Client: My target is Cas2, a CRISPR-associated protein from Spirochaetales, possibly just one domain of it. The binder is an antibody Fv.

Target: MFVSIALDPGSEERARELSNLLAQYGFEKIQRGLWESAIVSPATLSRVKRDLDRATDAFDRIRIYQFPLEGTLVLSTLKDKKWRRLVARGGQEKTISVQTTRIVKRK

Starting binder: VH: QVQLVQSGAEVKKPGASVKVSCKASGYTFTDSNINWVRQAPGQGLEWMGLIDAYSGETNYAQKLQGRVTMTTDTSTSTAYMELRSLRSDDTAVYYCARGLSRHEFDYWGQGTLVTVSS VL: DIQMTQSPSSLSASVGDRVTITCKASQNIYIFLGWYQQKPGKAPKRLIYSASSLESGVPSRFSGSGSGTEFTLTISNLQPEDFATYYCQQKFGKTSTFGQGTKLEIK

What is the site like?

Consultant: It spans two helical stretches of the target, Glu13 to Tyr25 and Asp51 to Ala55, and their adjoining loops. It is rich in charged residues, with hydrophobic surface at Leu21, Ala55 and Phe59. Numbering is sequential along each chain. All structures and outcomes here are computed predictions, not measurements. Each step is compared with the parent sequence, the best design so far.

Client: What does light Tyr30Asp + light Ser53Thr do?

Consultant: Light Tyr30, in CDR-L1, rests against target Leu21, Gln24 and Asp51 and hydrogen-bonds to Asp51. Light Ser53, in CDR-L2, hydrogen-bonds to target Arg16. The pair is predicted to be very harmful, leaving no reliable pose. A carboxylate beside Asp51 may be repelled, though either mutation could be responsible.

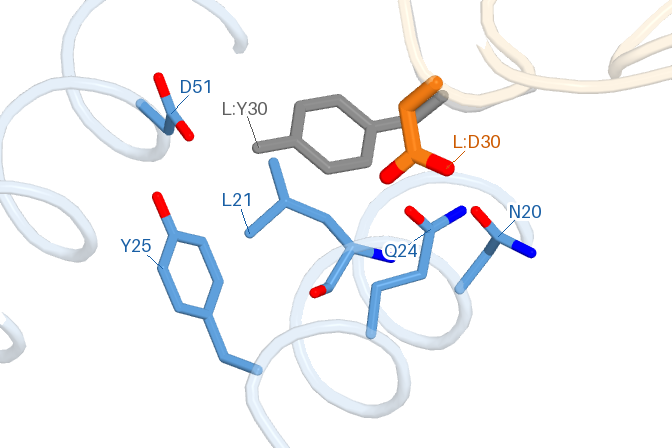
Light Tyr30Asp near target Leu21, Gln24 and Asp51, with the old side chain gray, the new one orange and target residues blue. Here and below, any dashes link polar atoms that lie close in one sampled model; the text counts only contacts that most of the models share.

Client: And heavy Arg102Ser?

Consultant: This CDR-H3 arginine hydrogen-bonds through its backbone to target Arg14 and Asp57, lies against Asp57 and bonds to the Thr56 backbone. Replacing it is predicted to be harmless but no gain, so the parent sequence stays. Serine keeps the bonds to Arg14 and Asp57 and adds another to Asp57, perhaps offsetting the lost contacts.

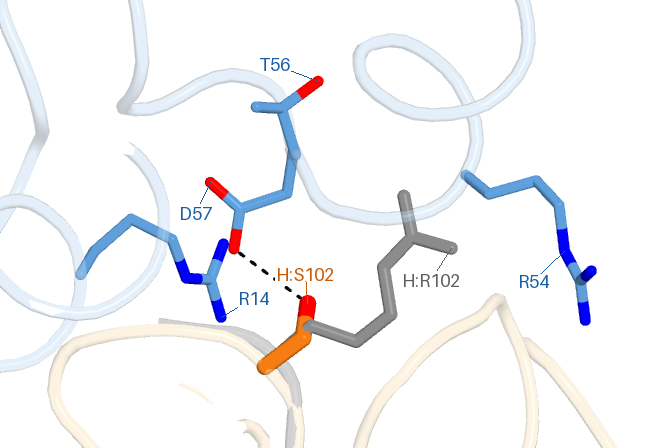
Heavy Arg102Ser with target Arg14, Thr56 and Asp57.

Client: What about light Ile31Phe?

Consultant: Light Ile31, in CDR-L1, sits against target Arg16, Glu17 and Asn20. Phenylalanine is predicted to be severely harmful. The binder cannot be placed with confidence, possibly because the ring is too bulky against this helix.

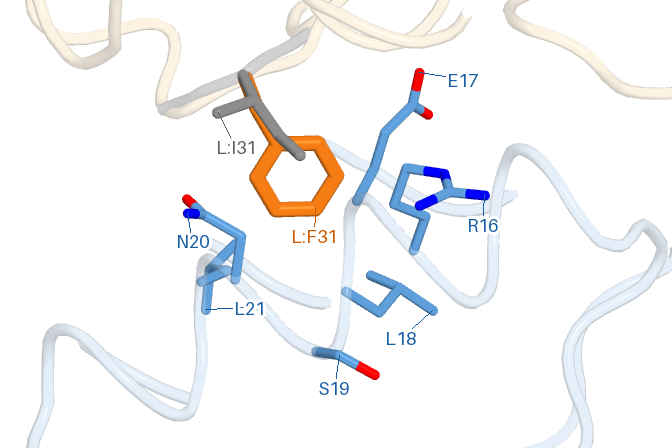
Light Ile31Phe beside target Arg16, Glu17 and Asn20.

Client: How does light Ser50Tyr fare?

Consultant: This CDR-L2 serine touches target Arg16 and Glu17, hydrogen-bonding to Glu17 and the Glu13 backbone. The prediction is a very harmful change, with no dependable pose. Tyrosine keeps a hydroxyl but probably holds it too far out for those bonds.

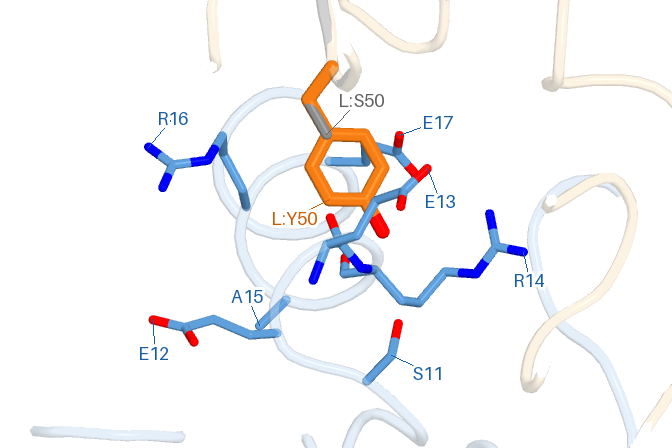
Light Ser50Tyr with target Glu13, Arg16 and Glu17.

Client: And light Phe92Arg?

Consultant: From CDR-L3, light Phe92 covers target Asp51, Arg54 and Ala55. Arginine is predicted to be strongly harmful, and the pose becomes uncertain. It likely gives up nonpolar packing while bringing positive charge near Arg54.

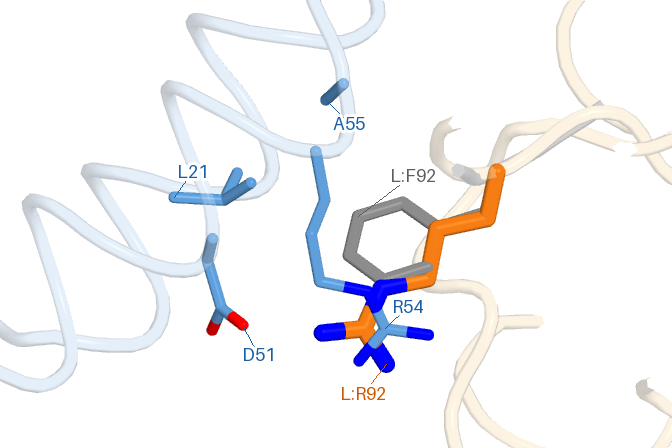
Light Phe92Arg near target Asp51, Arg54 and Ala55.

Client: What happens with heavy Ser101Thr?

Consultant: Heavy Ser101, in CDR-H3, only grazes target Gly10, Ser11, Arg14, Asp57 and Asp60. This step is predicted to be very harmful, with no trustworthy placement. Such faint contacts do not explain it; branching next to the backbone might disturb the loop.

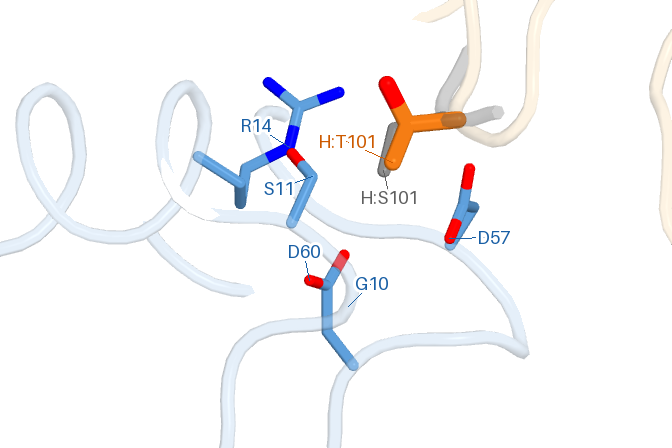
Heavy Ser101Thr among target Gly10, Ser11, Arg14 and Asp57.

Client: What of heavy Asp31Trp + light Gln27Trp?

Consultant: Heavy Asp31, in CDR-H1, brushes target Phe59, and light Gln27, in CDR-L1, scarcely reaches target Arg54. Together the mutations are predicted to be harmful. Both tryptophans stay at the fringe, presumably adding hydrophobic surface without burying it.

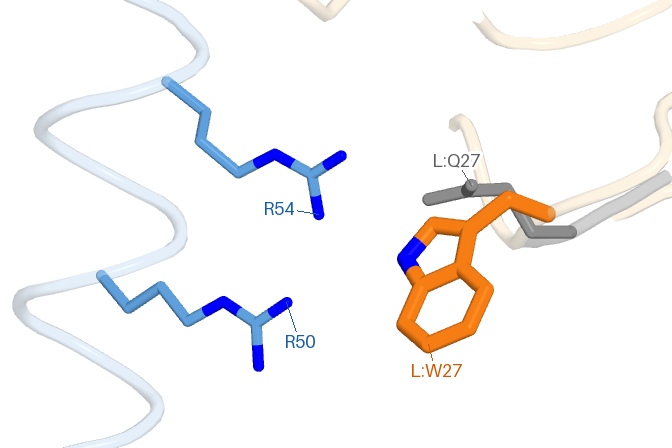
Light Gln27Trp with target Arg50 and Arg54.

Client: And heavy Ser32Asn + light Tyr30His?

Consultant: Heavy Ser32, in CDR-H1, hardly meets target Phe59, while light Tyr30 contacts target Leu21, Gln24 and Asp51. The combination is predicted to be harmful, so the starting design remains the parent sequence. No clear pose emerges. The more polar histidine may suit Leu21 less well, but its effect is not isolated.

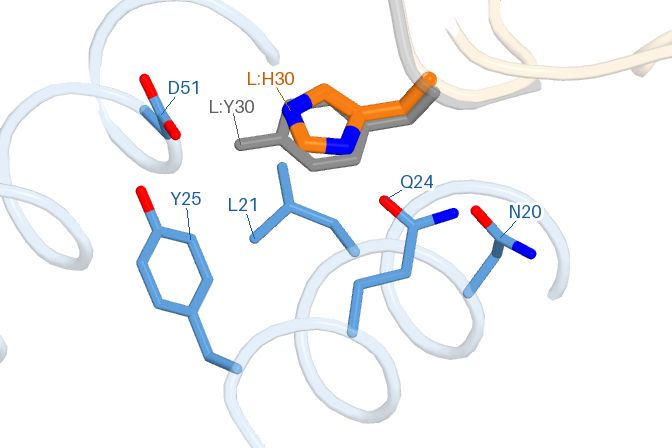
Light Tyr30His beside target Leu21, Gln24 and Asp51.

Client: How about heavy Asp31Asn + heavy Ser101Arg?

Consultant: Both old residues make only glancing contact, Asp31 with target Phe59 and Ser101 around target Gly10 and Asp57. This pair is predicted to be helpful and enters the parent sequence. Heavy Arg101 hydrogen-bonds to the Gly10 backbone and lies against Gly10 and Phe59, while heavy Asn31 stays peripheral. Arginine, unbranched near the backbone, plausibly gains reach without threonine's crowding, although both mutations may contribute. Light Lys91 also no longer sits close to the like charge of target Arg14.

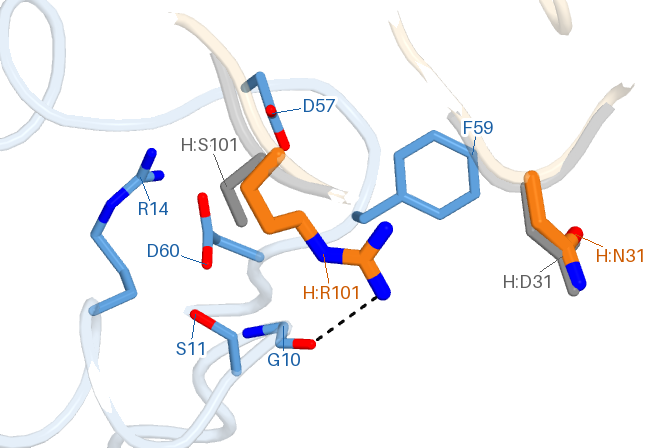
Heavy Asp31Asn + heavy Ser101Arg with target Gly10, Asp57, Phe59 and Asp60.

Client: What does light Tyr30Trp + light Gly93Asn do?

Consultant: Light Tyr30 still occupies the patch around target Leu21, and light Gly93, in CDR-L3, shares a backbone-to-backbone hydrogen bond with target Arg54. The result is predicted to be very harmful, without a credible pose. Tryptophan may be oversized, or the loop may need glycine's flexibility.

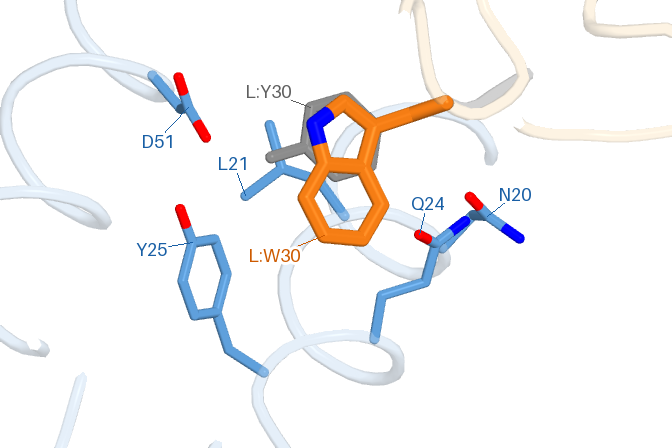
Light Tyr30Trp near target Leu21, Tyr25 and Asp51.

Client: And heavy Arg102Ile + light Tyr30Arg?

Consultant: Heavy Arg102 now bonds to the target Arg54 backbone alongside its earlier partners, and light Tyr30 holds target Leu21, Gln24 and Asp51. Changing both is predicted to be severely harmful, leaving the pose unresolved. Arginine may cover Leu21 poorly, or branched isoleucine may distort CDR-H3.

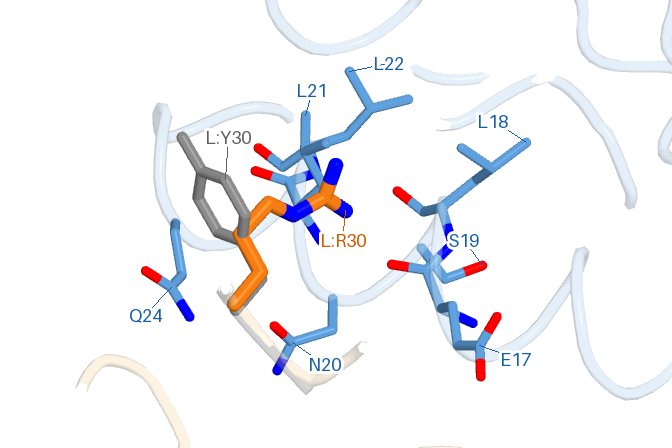
Light Tyr30Arg with target Asn20, Leu21 and Gln24.

Client: What about heavy Asp52Asn + light Tyr30Phe?

Consultant: Heavy Asp52, in CDR-H2, just skims target Phe59, and light Tyr30 hydrogen-bonds to target Asp51 beside Leu21. These mutations are predicted to be helpful, and both are carried forward. Heavy Asn52 settles against Phe59. Light Phe30 loses the hydrogen bond but keeps its packing and adds target Tyr25, while light Lys91 is again near target Arg14. The patch seems to prefer a six-membered ring, and removing a negative charge may suit the acidic loop around Phe59, but the credit cannot be divided.

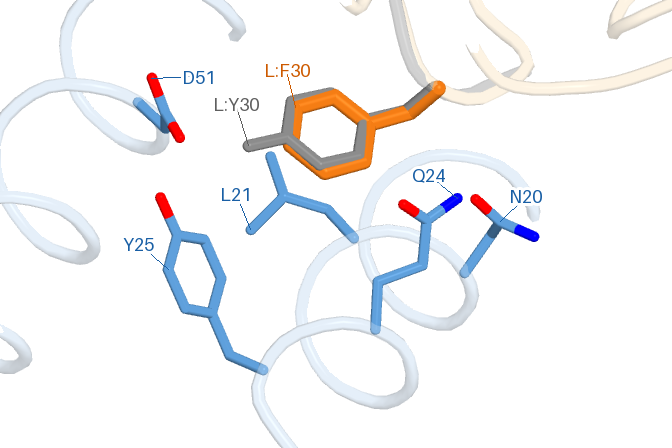
Light Tyr30Phe beside target Leu21, Gln24, Tyr25 and Asp51.

Client: How does heavy Arg102Ser fare on this parent sequence?

Consultant: The arginine bonds to target Arg14, Asp57 and the backbones of Arg54 and Thr56. Here serine is predicted to be helpful, and it is kept. It rests against Arg14 and hydrogen-bonds to Asp57. Heavy Arg101 gains a backbone hydrogen bond to target Ser11, and heavy His103 bonds to target Glu13. Heavy Glu104 leaves the like-charged Glu13, though it approaches Asp57. The smaller residue probably lets CDR-H3 resettle. Since the same mutation is neutral on the starting design, its value depends on the surrounding sequence.

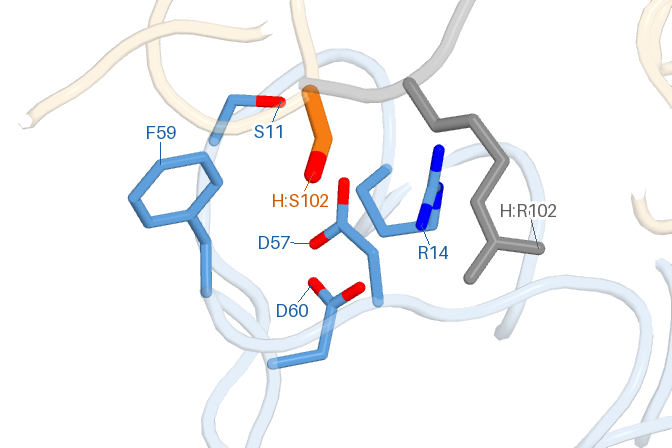
Heavy Arg102Ser with target Ser11, Arg14 and Asp57.

Client: And heavy Tyr54Trp + light Phe92Asp?

Consultant: Heavy Tyr54, in CDR-H2, leans on target Phe59, and light Phe92 on target Asp51, Arg54 and Ala55. This step is predicted to be very harmful. Heavy Trp54 still meets Phe59. Light Asp92 forms a salt bridge with Arg54 but loses Asp51 and Ala55. Hydrogen bonds from heavy Arg101 and light Ser50 to the target backbone also disappear. As with arginine there, charge seems a poor substitute for the ring, though the tryptophan may share the blame.

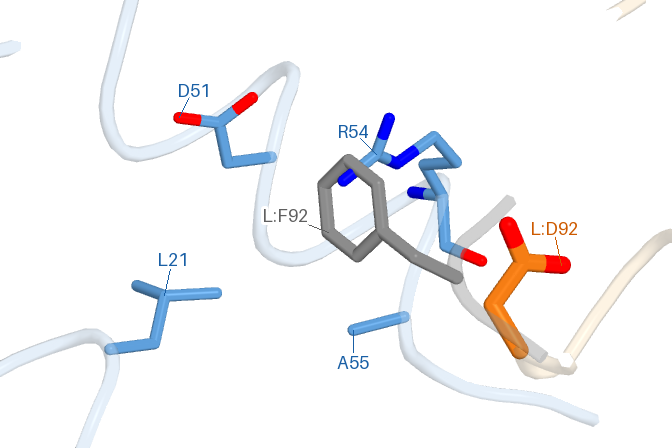
Light Phe92Asp near target Asp51, Arg54 and Ala55.

Client: What happens with heavy Asn33Tyr + heavy Ser102Asn?

Consultant: Heavy Asn33, in CDR-H1, and heavy Ser102 both hydrogen-bond to target Asp57, and the serine touches target Arg14. The pair is predicted to be harmless, with no advantage, and is not kept. Heavy Tyr33 contacts target Asp57 and Phe59 and bonds to the Ala58 backbone, while heavy Asn102 bonds to Arg14 and Asp57. However, heavy Asn52 and Tyr54 release Phe59, heavy Arg101 loses a bond to target Ser11, and heavy Glu104 nears target Glu13 again. Gains and losses apparently cancel.

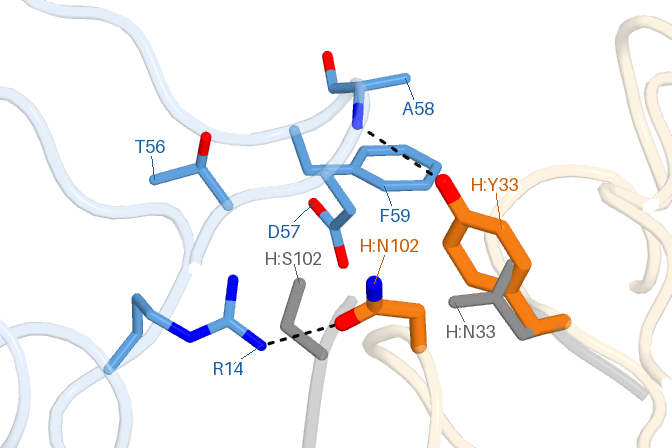
Heavy Asn33Tyr + heavy Ser102Asn with target Arg14, Asp57, Ala58 and Phe59.

Client: Which design comes out best?

Consultant: The one carrying heavy Asp31Asn + Asp52Asn + Ser101Arg + Arg102Ser and light Tyr30Phe. It is predicted to be far better than the start, with moderate confidence in its interface.

Final binder: VH: QVQLVQSGAEVKKPGASVKVSCKASGYTFTNSNINWVRQAPGQGLEWMGLINAYSGETNYAQKLQGRVTMTTDTSTSTAYMELRSLRSDDTAVYYCARGLRSHEFDYWGQGTLVTVSS VL: DIQMTQSPSSLSASVGDRVTITCKASQNIFIFLGWYQQKPGKAPKRLIYSASSLESGVPSRFSGSGSGTEFTLTISNLQPEDFATYYCQQKFGKTSTFGQGTKLEIK

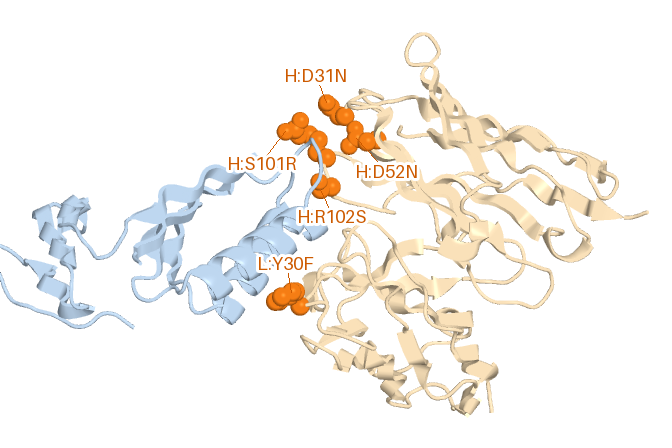
The final complex, with the target pale blue, the binder pale orange and side chains that differ from the start as orange spheres.

Client: So what does this target want from a binder?

Consultant: Along the helices, the predictions favor phenylalanine at light 30 and 92, isoleucine at light 31 and a small hydrogen-bonding serine at light 50. Light Arg46 and Lys91 form salt bridges with target Glu13, and Lys91 with Glu17 too, although neither position is varied here.

At the target loops, they favor a long arginine at heavy 101 with a small polar residue at heavy 102, reaching Gly10, Ser11 and Asp57. Heavy Asn52 and Tyr54 meet target Phe59. Support for light Phe30 and heavy Asn31, Asn52 and Arg101 comes only from paired mutations.

The predictions argue against charged replacements for the two light-chain phenylalanines, large rings at light 31 or 50, threonine at heavy 101 and tryptophans at the fringe.